The target was small ribosomal subunit protein bS6 from Clostridium botulinum, and the binder was a nanobody.

Target sequence: MRKYETVFILNPALDEEGYKANVEKFKGVIENSGGTVDNVDLWGKRKLAYEVKKVSEGYYTLMNFTADTELPKELDRVFRITDTVIRHMIITQE

Starting nanobody: QVQLQESGGGLVQAGGSLRLSCAASGRTSSIRVMGWFRQAPGKEREFVTAIILIFGGTNYADSVKGRFTISRDNAKNTAYLQMNSLKPEDTAVYYCAGSRSLRTSSESKYGYWGQGTQVTVSS

Co-folded model of the target and the binder:
């Protein structure tokens, strides 16, 4: 088991229920695969460094989690195929 | 090895503006977040603002929202803090900080610190 950090950025056109549903989805990916979500930090809407898919802001969520080495690969895959996610990054916590 | 150097502090009248800079040097590619903290005399150091360098997402303490803006210049490895509508309560030593972690408001996650620059706001 190792510690990881992730930031993912959701489409700003979603409403509060949409943000909540997406955050719960990604928490579920972690928890249903044997991981533990250690911390969730909901920043809300923030500007992006530059436009992504014709938007200049997004809804930022940061999470810390503990998982085996395969779980981050699955989380990355789910981020990539989820249309509401504009950007994401997963890093190993040092 | 990362070194952070603040500049731009000084004395300014209430209602005025000041721009701080933080130049990063050394192995800066390991830094994920740059932030600003401040410490007034007799108080604990407090979070002011931070930026996630790769995405540009920013976070601000409530006391500075709408008045302060953090930005960065990737070519110069420099973060900036634009401080507008300054109040005497903003008087403090301002520290630039860098983190390898994505957690932006937790002081304990910042591993790199500048020496600080004094900002004094007179009424």

The site lay on the target's β-strands and nearby loops, where hydrophobic V7, I9, W43, M89 and I91 sat among charged E5, R46 and R87. All structures and binding outcomes were predicted by modelling, not measured. Numbering runs sequentially along each chain, without an antibody scheme. Edited residues belong to the binder, and the residues they touch to the target.

## Design 1

The edits were F55→L, G57→W and N59→K, in CDR2. F55 had packed against V7, I9, Y60 and R87 through M89; G57's backbone had hydrogen-bonded to Y60, and N59 to R46. In silico, the trio should lower affinity sharply. No reliable complex emerged, perhaps because tryptophan could not fit glycine's place.

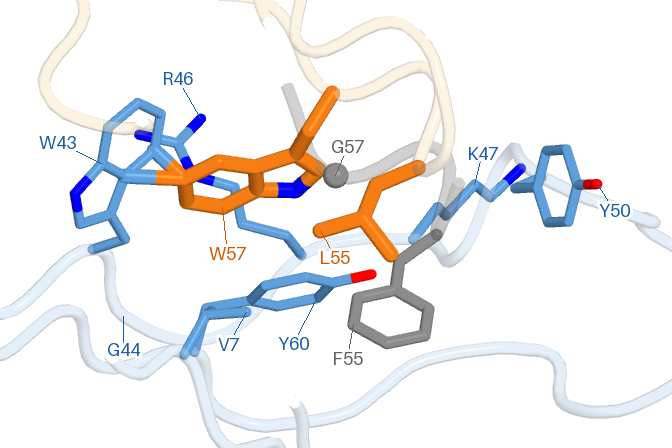
F55→L and G57→W near target V7, W43 and Y60, with old side chains gray, new ones orange and target residues blue. Throughout, dashed lines are the polar contacts of just the one model drawn; only those that persist from model to model count as bonds in the text.

## Design 2

I54→D and L102→F altered CDR2 and CDR3. I54 had touched M89, and L102 had lain against E5, T6, V7 and I91. The predicted binding outlook was positive, making this the running best. D54 still touched M89, while F102 left T6 but reached L62 and M89, plausibly covering more hydrophobic surface.

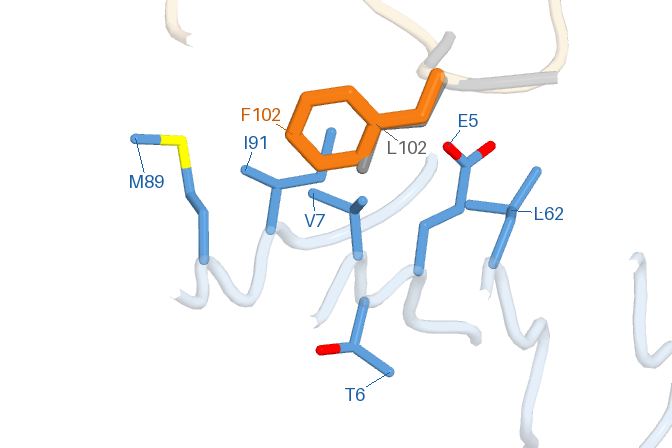
L102→F beside target V7, L62, M89 and I91.

## Design 3

R32→F, R100→V and S101→Y came together. R32 had rested on I91, R100 had grazed I91 and E94, and S101 had hydrogen-bonded to E5. For predicted binding, they were very harmful. The model found no dependable placement; removing polar groups near the target's glutamates may have contributed.

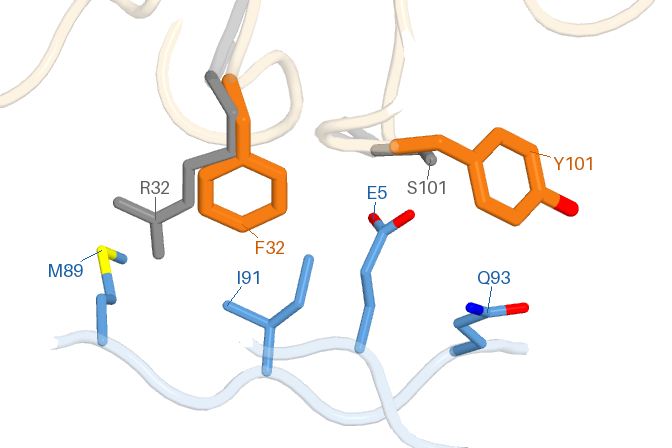
R32→F and S101→Y near target E5 and I91.

## Design 4

R32→H and I52→L changed residues lying against I91 and against W43 and Y60, respectively. In silico, the pair should raise affinity, and it joined the running best. Both kept their partners, while binder F55 gained H88 and F102 gained T6, suggesting a subtly better fit.

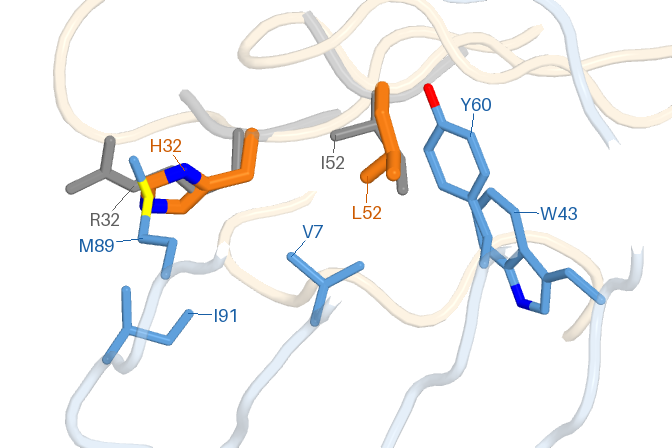
I52→L and R32→H with target W43, Y60 and I91.

## Design 5

S30→G and E107→I, at positions without lasting contacts, accompanied F55→L on the patch around V7 and I9. The modelled outlook was neutral, so the running best stood. L55 kept most of the packing but lost that on Y60 and a backbone bond to A49. New backbone bonds from binder D54 to Y50 and R87 may have offset the losses.

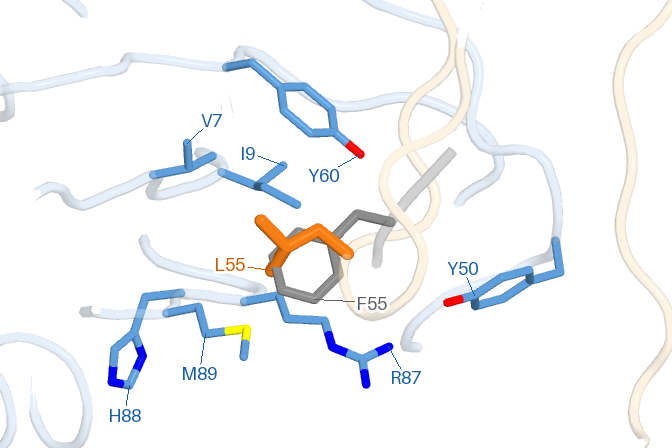
F55→L among target V7, I9, Y60 and M89.

## Design 6

S29→D and I31→V in CDR1 joined E107→I; none of the old residues had steadily touched the target. For computed binding, the set was beneficial and was carried forward. The new residues made no steady contacts either, leaving the gain unexplained.

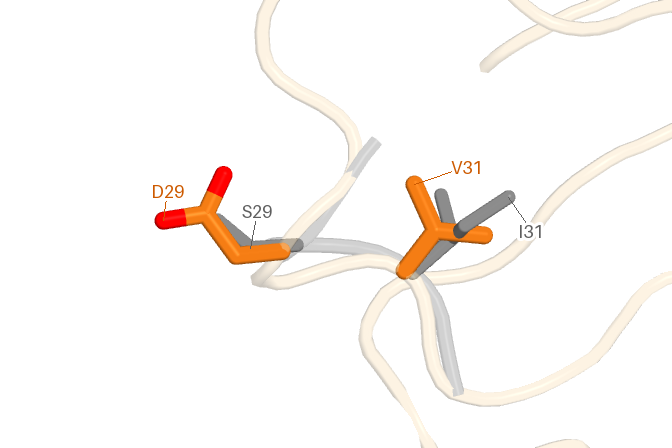
S29→D and I31→V, with no target residue close enough to draw.

## Design 7

The edits were L52→K, S101→V and F102→L. L52 had packed on W43 and Y60, S101 had bonded to E5, and F102 had covered V7, L62, M89 and I91. In silico, they should lower affinity greatly. No trustworthy pose formed, possibly because a charge entered a hydrophobic contact and serine's hydroxyl disappeared.

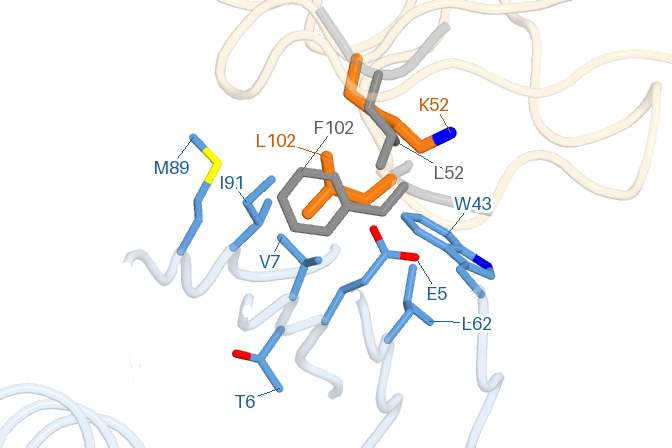
F102→L and L52→K near target V7, W43 and I91.

## Design 8

F102→W enlarged the ring over V7 and I91, and R103→T shortened a residue that had skimmed E5, N39 and N64. The predicted outlook was strongly negative. Yet W102 kept phenylalanine's partners and T103 hydrogen-bonded to E5, so the contacts did not explain the drop.

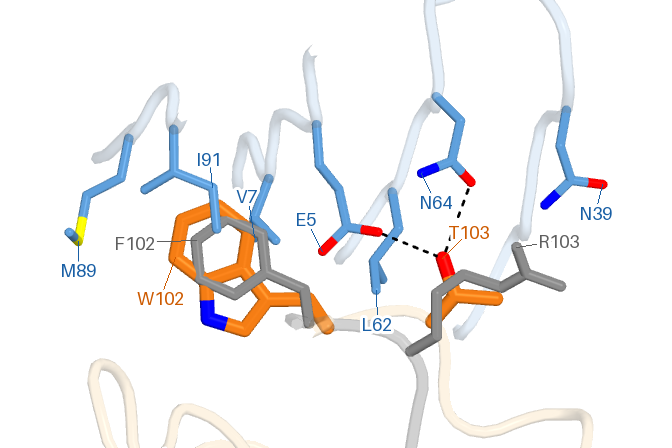
F102→W and R103→T near target E5, V7 and N64.

## Design 9

D54→W replaced a residue that had touched M89 and bonded through its backbone to R87; F102→V shrank the ring over V7, M89 and I91. For modelled binding, the pair was very harmful. W54 lost the R87 bond, and V102 lost T6, M89 and I91, probably being too short to span the patch.

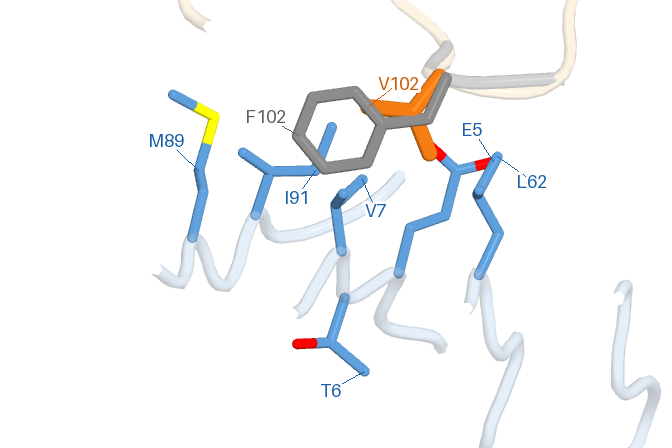
F102→V beside target V7, M89 and I91.

## Design 10

F55→V, S101→K and R103→Q altered the ring over V7 and I9, the hydrogen bond to E5, and a glancing contact with N64. In silico, affinity should fall steeply. V55 no longer packed on Y60, H88 or M89, K101 only brushed E5, and Q103 met L62. Thinner packing and the missing bond were plausible causes.

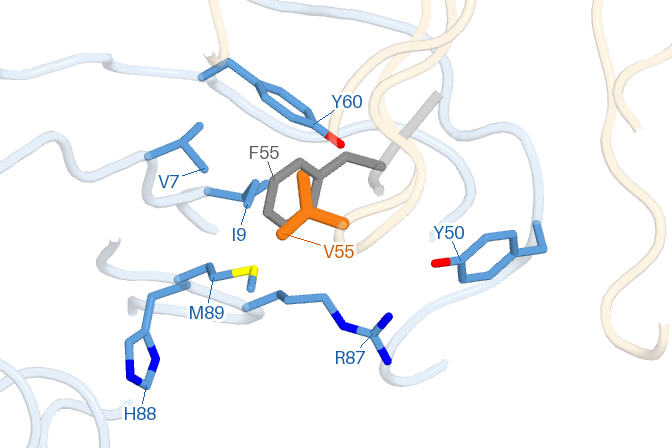
F55→V among target V7, I9 and M89.

## Design 11

S30→G and S105→K, where neither serine had a steady partner, came with F55→L over V7 and I9. The computed outlook was positive, and all three entered the running best. L55 stopped packing on Y60 and H88 but kept its backbone bonds to A49 and Y60. G30 and K105 found no steady partners. Leucine seemed sufficient, but the source of the gain was unclear.

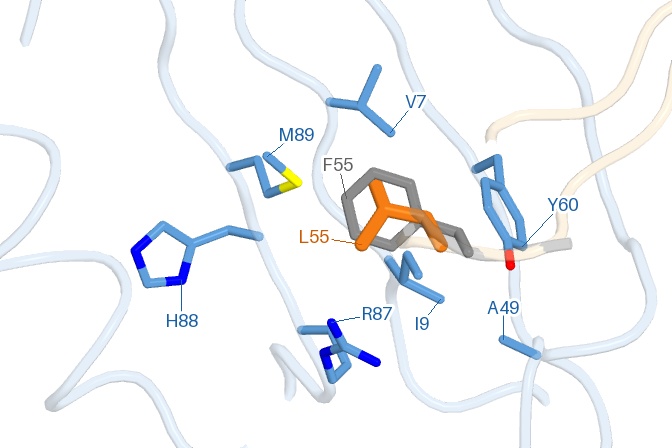
F55→L with target V7, I9, A49 and Y60.

## Design 12

L52→Y and T104→L changed two residues resting on W43; L52 had also touched V7 and Y60. For predicted binding, they were severely harmful. The complex could not be modelled reliably, suggesting that extra bulk crowded W43.

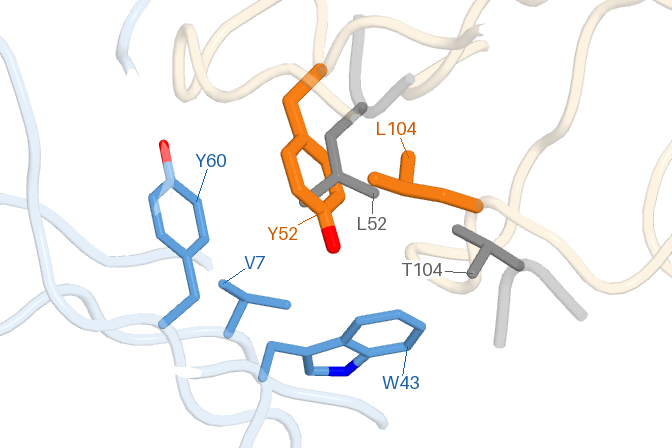
L52→Y and T104→L around target W43.

## Design 13

V31→T, at a position without steady contact, accompanied the reversions L52→I and L55→F, where both leucines had touched V7. In silico, the set should lower affinity substantially. F55 regained packing on Y60, but I52 lost V7 and binder F102 lost T6. Isoleucine's earlier branching may have limited its reach.

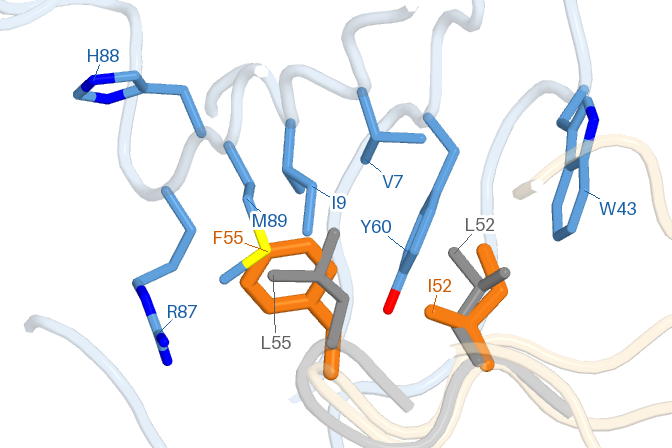
L55→F and L52→I near target V7, W43 and Y60.

## Design 14

V33→A and L53→V trimmed residues lacking steady partners, while F102→L removed the ring over V7, L62, M89 and I91. The predicted outlook was positive, giving a new running best. L102 gave up L62 and M89, but binder G57 gained a backbone bond to K47, and binder K105 a salt bridge to D41. Smaller side chains may have let the loops settle differently.

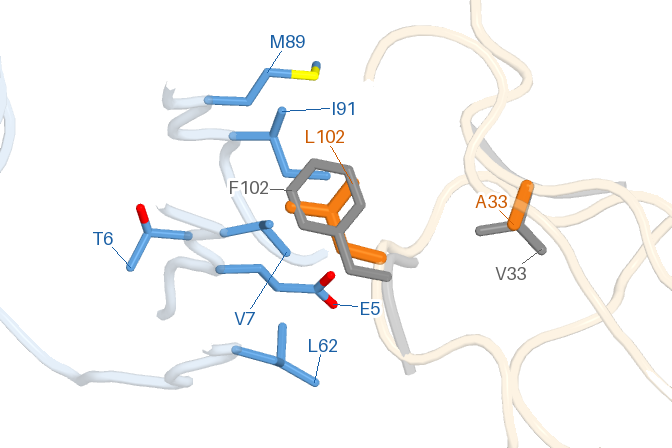
F102→L and V33→A, with target V7, M89 and I91.

## Design 15

The edits were L52→I, R100→Q and L102→I. L52 had touched V7 and W43, R100 had formed a salt bridge with E94, and L102 had covered V7 and I91. For computed binding, they were harmful. I102 kept its partners and added L62, but I52 lost V7 and neutral Q100 traded the salt bridge for a backbone bond to Q93; either loss could have mattered.

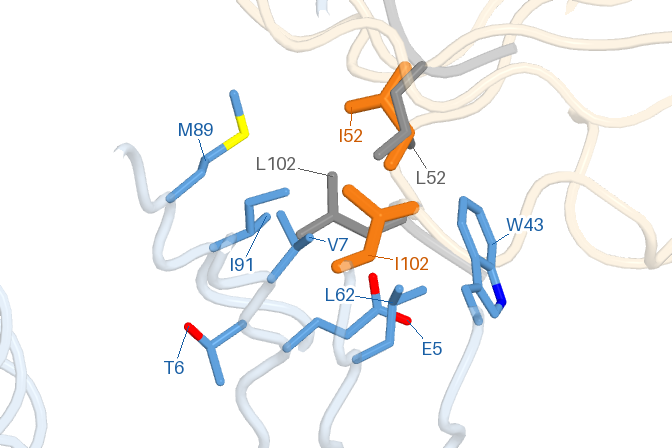
L102→I and L52→I near target V7, W43 and L62.

## Design 16

D54→G and L55→P changed a residue backbone-bonded to R87 and its neighbour packed on V7, I9, R87 and M89. In silico, they should lower affinity. G54 kept the bond, but P55 lost V7 and I9, probably because proline's compact ring could not reach them.

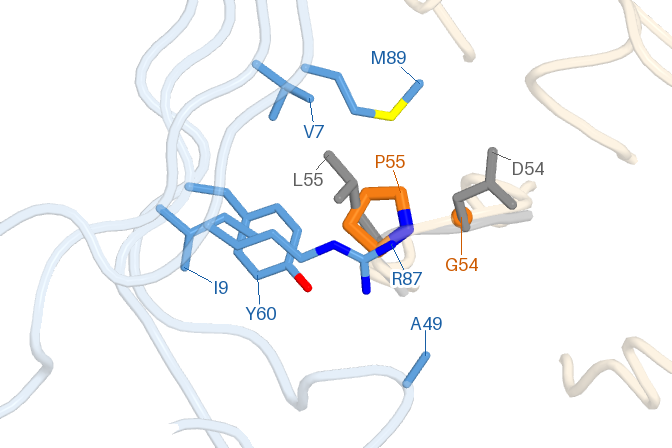
L55→P and D54→G near target V7, I9 and R87.

## Design 17

N59→Y, S101→Y and L102→F placed rings where residues had bonded to R46, bonded to E5, and packed on V7 and I91, respectively. The modelled outlook was strongly negative. F102 added M89, but both tyrosines lost those hydrogen bonds, and the salt bridges to target D41 and E94 vanished. Phenylalanine had been tolerated earlier, making the tyrosines likelier causes.

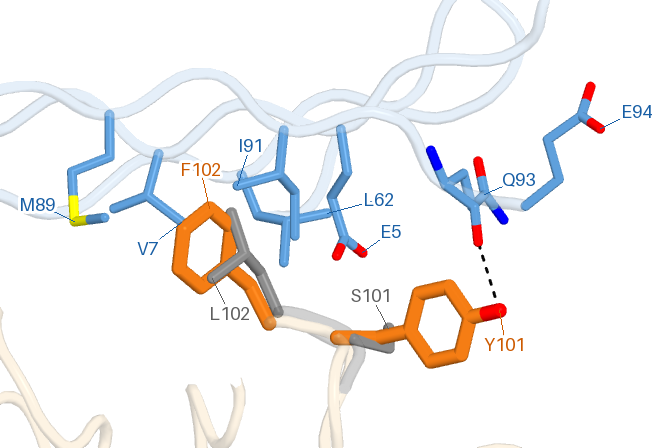
L102→F and S101→Y near target E5, M89 and Q93.

## Design 18

D54→K, G56→A and R100→G altered residues that had bonded to R87, grazed K47, A49 and Y60, and paired with E94, respectively. For predicted binding, they were very harmful. A56 gained L48, Y50 and a backbone bond to A49, but the E94 salt bridge and backbone bonds to R46 and K47 disappeared. K54 kept its bond, though its charge may have been unwelcome beside R87.

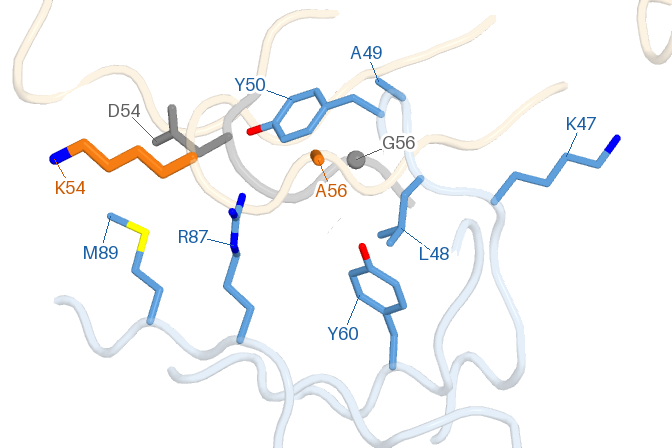
G56→A and D54→K near target A49, Y50 and R87.

## The overall best

Design 14 was the overall best, predicted to bind far better than the start. It carried S29→D, S30→G, I31→V, R32→H, V33→A, I52→L, L53→V, I54→D, F55→L, S105→K and E107→I.

Final sequence: QVQLQESGGGLVQAGGSLRLSCAASGRTDGVHAMGWFRQAPGKEREFVTAILVDLGGTNYADSVKGRFTISRDNAKNTAYLQMNSLKPEDTAVYYCAGSRSLRTKSISKYGYWGQGTQVTVSS

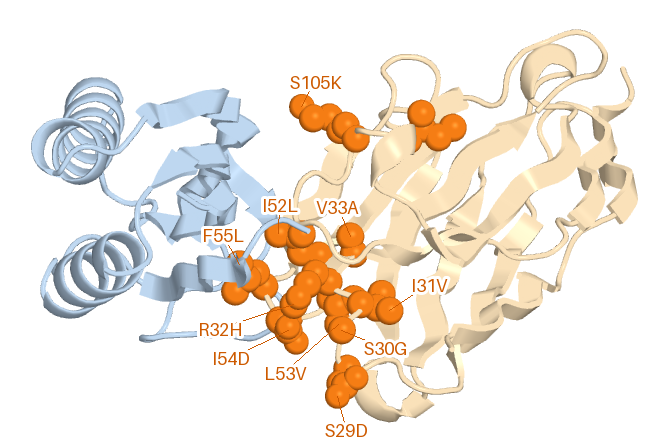
The final complex, with the target pale blue, the binder pale orange and changed side chains as orange spheres.

Because edits always came in groups, each residue's contribution remained an inference. The predictions favored a hydrophobic centre in which binder positions 52, 55 and 102 converged on target V7, extending to W43, to I9 and M89, and to I91, respectively. Leucine served at all three, and phenylalanine was also workable at 55 and 102.

Around that centre, they favored small or polar binder residues: G57 with backbone bonds to target K47 and Y60, N59 bonding to R46, S101 bonding to E5, D54 beside R87, and T104 against W43. Binder R100 and K105 supplied positive charges for target E94 and D41, while H32 rested on I91 and R103 on L62 and N64.

The predictions argued against lysine or tyrosine at 52, valine or proline at 55, and valine or tryptophan at 102. They also disfavored every design that replaced binder G57, N59, R100 or S101.